# Side-chain changes in a minibinder against an Amycolatopsis DUF6881 protein

The target, a DUF6881 domain-containing protein from Amycolatopsis, possibly represented by one domain: MPSYKKVIWHHDYPDQPVLLYSETGDDGYETRKVDLYRDGRQDYADESTSIGTTFLGQEPEPALEEIAADAAFTLFVIDADEFEAVWRSALRSHRPQMSSDEVHG

The starting design, an 88-residue minibinder: PPRRPRRMSKTLKLKIDDEDVILDLEVERDDDGVTIDATLTDPDGEEYDLDIDVDFGTGERDIVVELPYEEVFFYIARLISGVYLIPR

Computed backbone of the complex, before any changes:
Amino acid sequence: MPSYKKVIWHHDYPDQPVLLYSETGDDGYETRKVDLYRDGRQDYADESTSIGTTFLGQEPEPALEEIAADAAFTLFVIDADEFEAVWRSALRSHRPQMSSDEVHG
Amino acid sequence: PPRRPRRMSKTLKLKIDDEDVILDLEVERDDDGVTIDATLTDPDGEEYDLDIDVDFGTGERDIVVELPYEEVFFYIARLISGVYLIPR
Repeated sequence: MPSYKKVIWHHDYPDQPVLLYSETGDDGYETRKVDLYRDGRQDYADESTSIGTTFLGQEPEPALEEIAADAAFTLFVIDADEFEAVWRSALRSHRPQMSSDEVHG
Repeated sequence: PPRRPRRMSKTLKLKIDDEDVILDLEVERDDDGVTIDATLTDPDGEEYDLDIDVDFGTGERDIVVELPYEEVFFYIARLISGVYLIPR
């Protein structure tokens, strides 16, 4: 079963993300990710797509307690519904090509 | 099931301290580790090579840090294990 987390990354760099959402598979590798920036940009990645400078990590993530022990991060374990809302928002922010009236299932 | 080796290439156009730089990435991953060969091109067209090797078995990370733009490390660290690899 995938797991979901939200991490606040505390730093003063203007061009690095400040809020990191991730979906992680049972093998410890990220499967989806959304990076949020100070200006409201929402870049995302999955196994086939990487937007901007947002990539799925190439090695397994550290244990949650290691992340939580680092003062640079504030960690929240979240549910799938919260992740999905952020994921869909990120996708919408990069899809201006069609009106809703012309989208067919 | 065993992981397949993975290879990725990407070019990033970055703005660091109001300077435009280009970071070209070549990444190769297998069950034993990750290798990143990267080239940073500064605004004057000068190129700087970066070599990153991570060994999953030992946990060792070999990172070369002679760049005019230290922030480039954040992009490399985010590629390896997300933000959590960033040196402290």

The site on the target comprises strand residues such as Trp9, Leu20, Asp35 and Phe73, a loop bearing Tyr13 and Gln16, a long loop from Gly52 to Pro62, and helical Glu66 and Ile67. All structures and effects on binding described here are computed, not measured. Each candidate is built from and compared with the reference, the best design so far.

## 1. R3Y

R3Y is annotated as affinity-neutral in the prediction. In the binder's N-terminal loop, Arg3 forms a salt bridge with target Asp27 and a hydrogen bond to target Tyr29, whereas tyrosine finds no lasting partner. These contacts appear dispensable, and the starting design remains the reference.

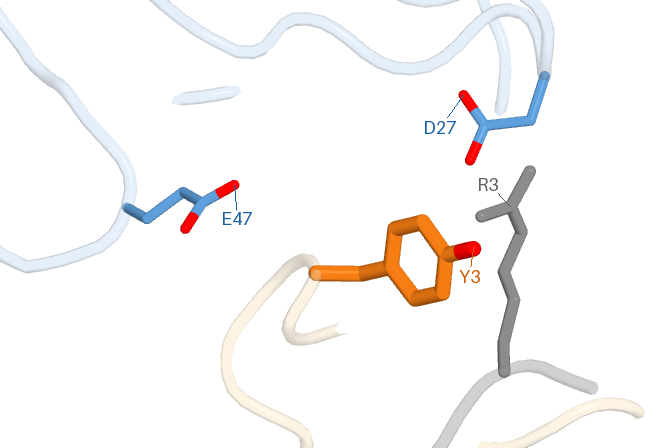
R3Y near target Asp27 and Glu47, with the old binder superposed on the new pose, the old side chain gray, the new one orange and target residues blue. Throughout, dashed lines are the polar contacts of just the one model drawn; the discussion ignores those that don't recur across predictions.

## 2. L79F and Y84P

With L79F and Y84P in place, the binder is predicted to bind more tightly. In the binder's helix, Phe79 retains leucine's contacts with target Phe55 and Gln58. In the following loop, proline gives up tyrosine's contacts with target Lys5, Val7, Pro62 and Ile67, keeps Phe73 and reaches Trp9 and Leu20. Binder Gly82 also gains a backbone hydrogen bond to target Lys33. Proline may settle the loop against this hydrophobic surface, although neither change is isolated. This candidate becomes the reference.

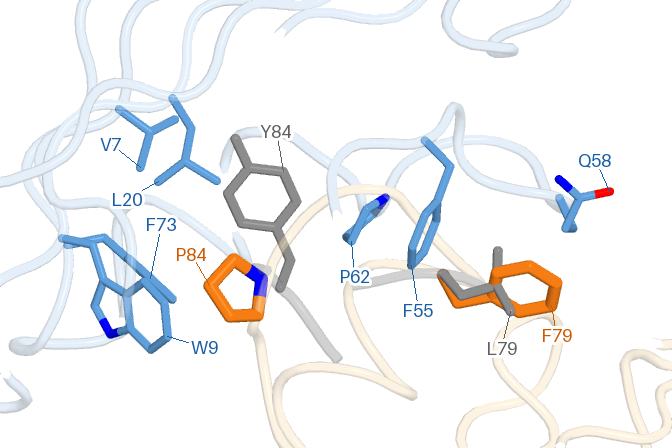
Y84P and L79F with target Trp9, Leu20, Phe55, Gln58 and Phe73.

## 3. E70I and E71D

By the model's reckoning, E70I with E71D gives a weaker binder. Both lie in the binder's helix. Isoleucine cannot make the hydrogen bond from Glu70 to target Tyr13, and Asp71, though still against that ring, sits near the like charge of target Asp15. Either could contribute, and the reference stands.

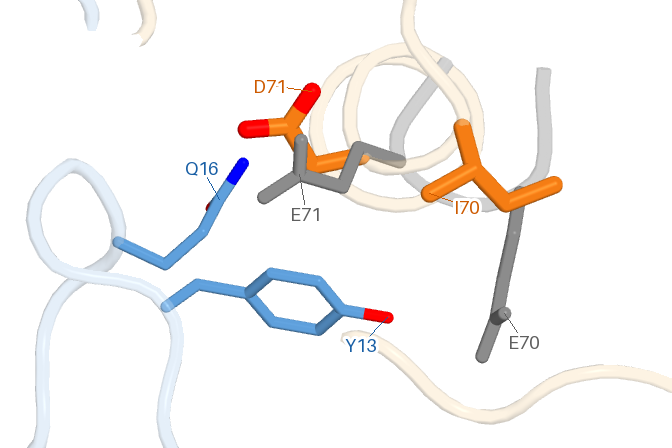
E71D and E70I with target Tyr13 and Gln16.

## 4. E71K and F79M

The computed annotation for E71K with F79M is affinity-reducing. Binder Lys71 still rests on target Tyr13, but the neighbouring hydrogen bond from binder Glu70 disappears. Met79 keeps target Phe55 and the backbone bond to Gln58, yet no longer packs against Gln58, perhaps because a flexible chain fills this space less well than a ring. Neither change is retained.

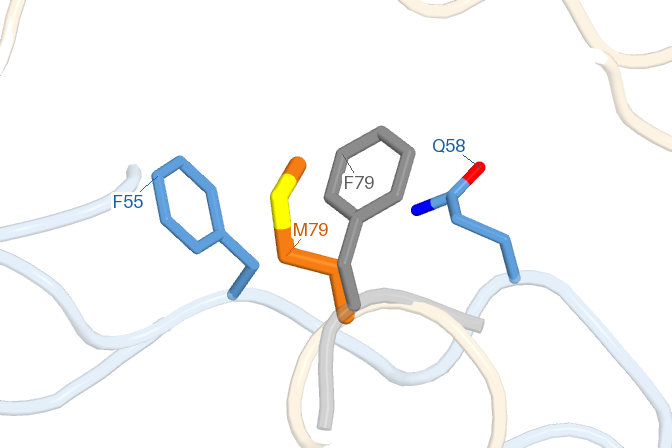
F79M with target Phe55 and Gln58.

## 5. I80G

After I80G, the binder is expected to bind as before. This helical position loses its packing against target Glu59 but preserves its backbone hydrogen bonds to Gln58 and Glu59, which suggests that the main chain does much of the work. The reference keeps isoleucine.

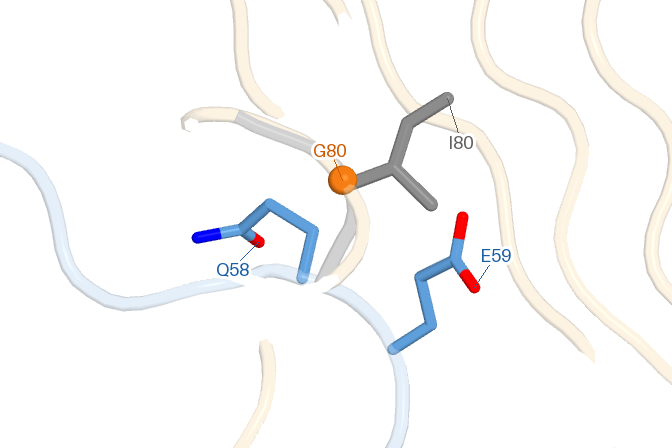
I80G with target Gln58 and Glu59.

## 6. R3L, F79L and P84Y

The model rates the combination of R3L, F79L and P84Y below the reference. Binder Leu3 loses arginine's salt bridges to target Asp27 and Glu47, while Leu79 keeps the same partners as phenylalanine. Tyr84 covers a broad patch but leaves target Trp9, and the bond from binder Gly82 to target Lys33 vanishes. Since position 3 tolerated tyrosine, the two reversions are the likelier cause. The candidate is set aside.

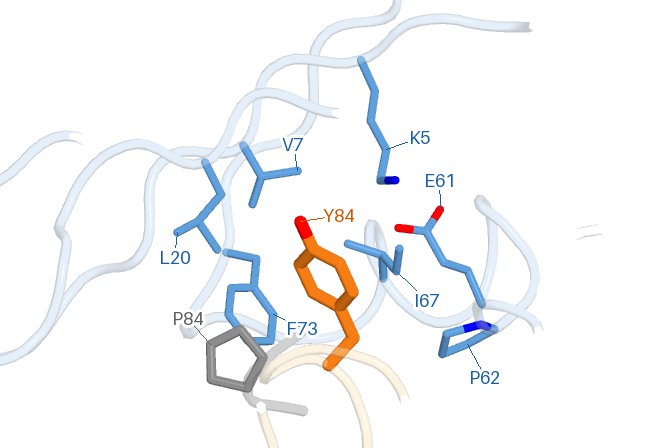
P84Y with target Lys5, Val7, Leu20, Pro62, Ile67 and Phe73.

## 7. R78L, F79L and P84Y

R78L with F79L and P84Y is predicted to be strongly affinity-reducing. From the binder's helix, Arg78 forms a salt bridge with target Asp35 and hydrogen bonds to Gln16 and the Thr53 backbone. Leucine can do none of this and only grazes Gln16, and the pose shifts. The preceding candidate shares both reversions and suffers less, which implicates the loss of this polar anchor. The reference is unchanged.

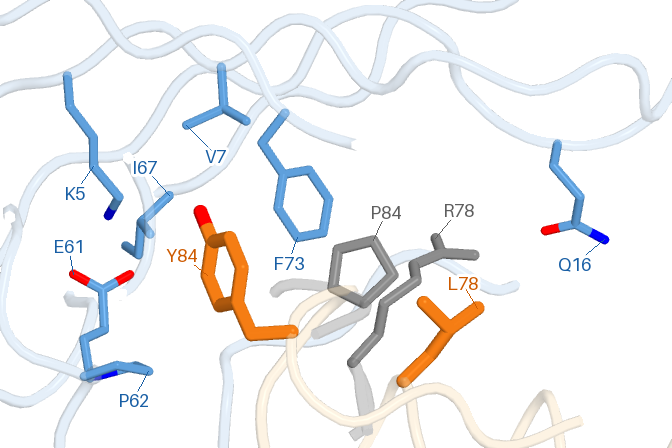
P84Y and R78L with target Val7, Gln16, Pro62, Ile67 and Phe73.

## 8. L12Q and E71F

Carrying L12Q and E71F, the binder is modelled as binding more loosely. On its first strand, Leu12 lies against target Phe55, a hydrophobic contact that polar glutamine abandons. Binder Phe71 leaves target Tyr13 and makes only a backbone hydrogen bond to Gln16. Lost aromatic packing at either place could explain the result, and both changes are dropped.

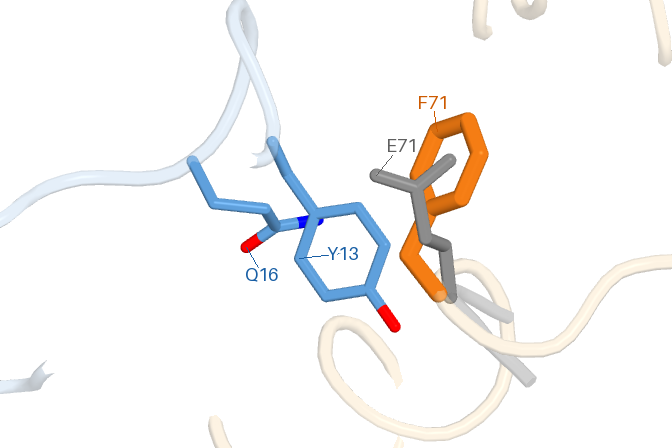
E71F with target Tyr13 and Gln16.

## 9. R78K, V83I and L85E

By the model's reckoning, R78K, V83I and L85E together match the reference. Binder Lys78 loses arginine's hydrogen bonds but preserves the salt bridge to target Asp35, so charge may be the main requirement. In the binder's C-terminal loop, Ile83 and Glu85 both keep target Phe73 and lose Pro62, and Glu85 approaches the like charge of target Asp70. The contacts do not explain why these losses are tolerated. The reference stays.

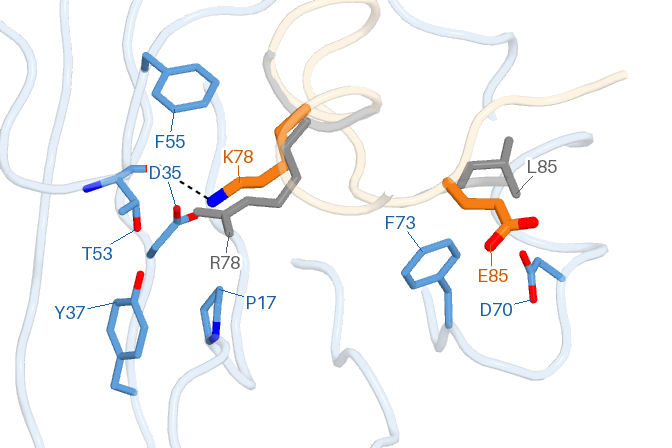
R78K and L85E with target Asp35, Phe55, Asp70 and Phe73.

## 10. R88M

The predicted annotation for R88M is affinity-neutral. Methionine at the binder's C-terminus loses the salt bridge to target Asp70 and finds no stable replacement. Terminal ion pairs are often mobile and well solvated, which may explain the small effect. Arg88 is kept.

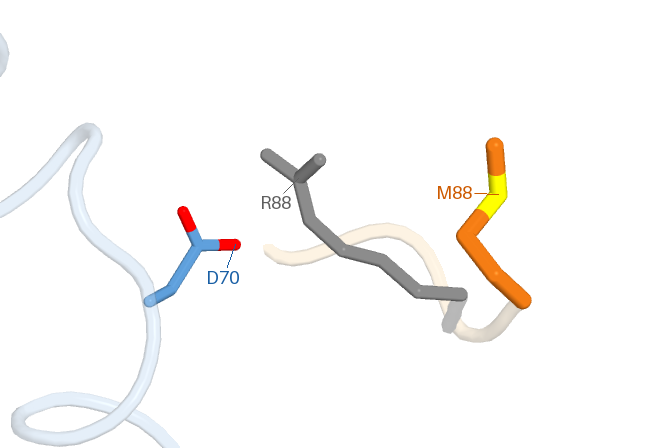
R88M with target Asp70.

## 11. L14M and F74W

With L14M and F74W, looser binding is expected. On the binder's first strand, methionine largely loses leucine's contact with target Thr53. In the helix, Trp74 meets target Trp9 and Tyr13 just as phenylalanine does, so the larger ring adds no partner. The contacts do not single out a cause, and the reference holds.

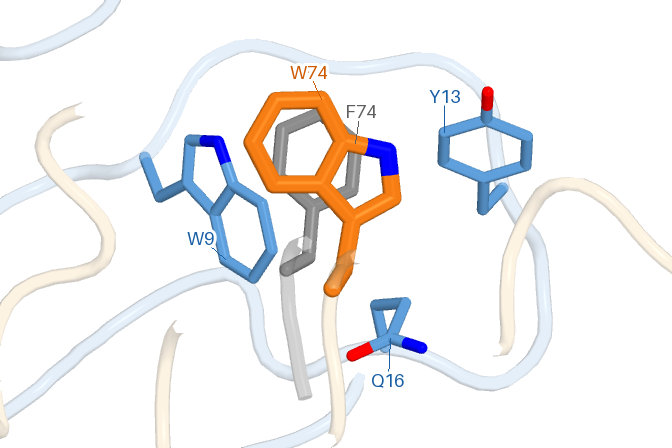
F74W with target Trp9, Tyr13 and Gln16.

## 12. V27S and L85F

The model judges V27S with L85F a stronger binder than the reference. On the binder's second strand, Val27 has no persistent contact, whereas serine hydrogen-bonds to target Gln58. Binder Phe85 keeps target Pro62, Glu66 and Phe73 and exchanges Asp70 for the hydrophobic Ile67. Both changes plausibly suit their surroundings, and they are carried forward together.

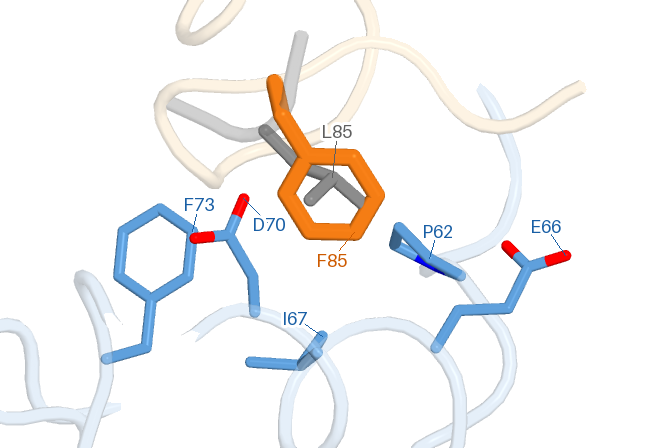
L85F with target Pro62, Glu66, Ile67, Asp70 and Phe73.

## 13. I80L

I80L is computed to be affinity-enhancing. Leucine keeps isoleucine's backbone bonds to target Gln58 and Glu59 and its packing on Glu59. Nearby, binder Arg29 and Ile36 gain contacts with target Gln58, and binder Phe56 with Glu59. Because glycine was tolerated here, the benefit is probably indirect, with leucine helping its neighbours to seat the target loop. This candidate becomes the reference.

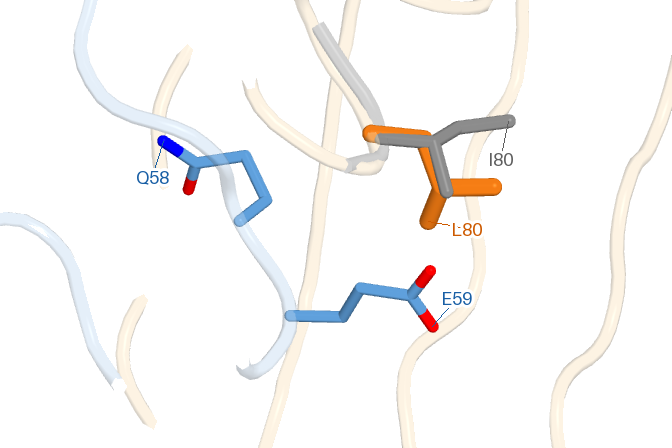
I80L with target Gln58 and Glu59.

## 14. E71P, S81P and P84Y

Once E71P, S81P and P84Y are introduced, predicted binding is far looser. Binder Pro71 leaves target Tyr13, Pro81 trades target Pro62 for Glu61, and Tyr84 keeps Phe73 but loses Trp9. Both new prolines fall in the binder's helix, which they may distort through their rigid rings and missing amide hydrogens. None of the changes is kept.

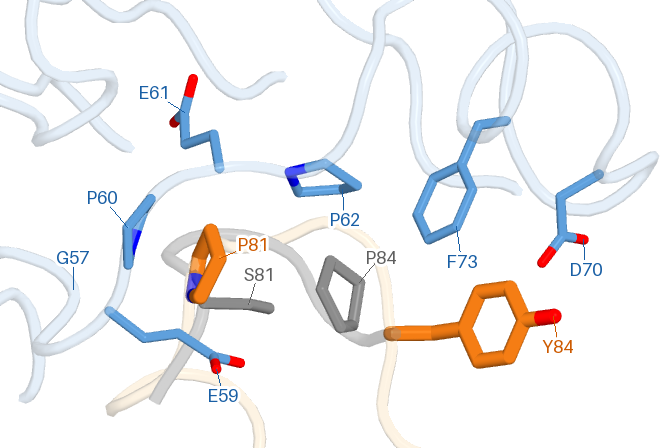
P84Y and S81P with target Glu59, Glu61, Pro62 and Phe73.

## 15. I36T, V54L and F79L

By the model's reckoning, I36T with V54L and F79L makes a weaker binder. On the binder's strands, the smaller, polar Thr36 loses target Gln58, while Leu54 gains packing on Glu59. Leu79 keeps phenylalanine's partners, but binder Ser27 loses its hydrogen bond to target Gln58. A poorer enclosure of that glutamine is a plausible cause, and the reference stands.

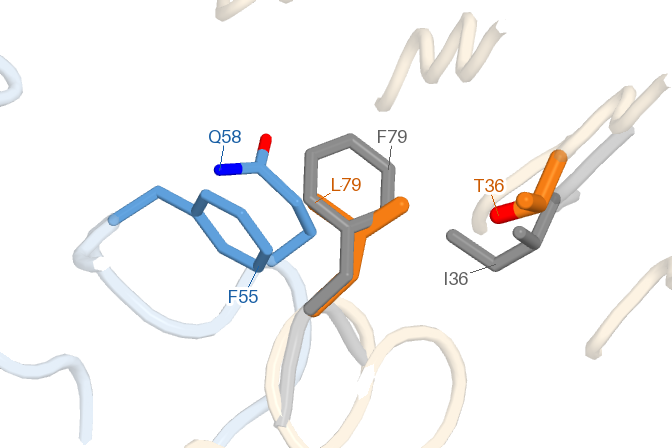
F79L and I36T with target Phe55 and Gln58.

## 16. I63Y, E71M and V83Y

The predicted annotation for I63Y, E71M and V83Y is affinity-enhancing. Binder loop position 63 makes no sustained target contact before or after. Met71 keeps target Tyr13 and adds Gln16. Whereas binder Val83 touches only target Pro62, tyrosine also reaches Val7, Leu20 and Ile67 and hydrogen-bonds to Ser22. A ring with a polar tip appears well suited to this patch, although its contribution is not isolated. All three changes are retained.

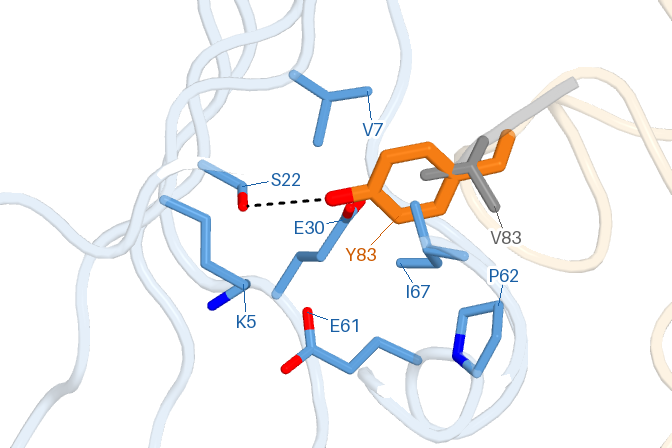
V83Y with target Val7, Ser22, Pro62 and Ile67.

## The resulting design and its interface

The last candidate is the best overall, with a confidently modelled interface and predicted binding far better than at the start. It carries V27S, I63Y, E71M, L79F, I80L, V83Y, Y84P and L85F.

Its sequence: PPRRPRRMSKTLKLKIDDEDVILDLESERDDDGVTIDATLTDPDGEEYDLDIDVDFGTGERDYVVELPYEMVFFYIARFLSGYPFIPR

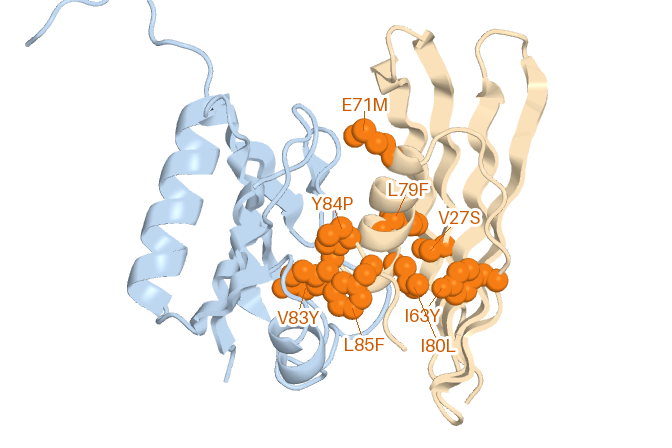
The final complex, with the target pale blue, the binder pale orange and side chains that differ from the start as orange spheres.

The predictions favor a binder that engages three regions, although most evidence comes from combined changes. First, target Asp35 calls for a positive charge at binder position 78, while Phe74 and Met71 cover target Trp9, Tyr13 and Gln16. Second, the target loop from Phe55 to Glu59 is best held by backbone hydrogen bonds from binder Phe79 and Leu80, hydrophobic support from Leu12 and Ile36, and a small hydrogen-bonding residue at 27. Third, the target's hydrophobic surface around Val7, Leu20, Pro62, Ile67 and Phe73 suits aromatic binder residues at 83 and 85 with proline between them.

Salt bridges from the binder's termini appear to matter little. The predictions argue against removing the charge at binder position 78, placing prolines within the helix, restoring tyrosine at 84, or putting polar side chains at 12 and 36.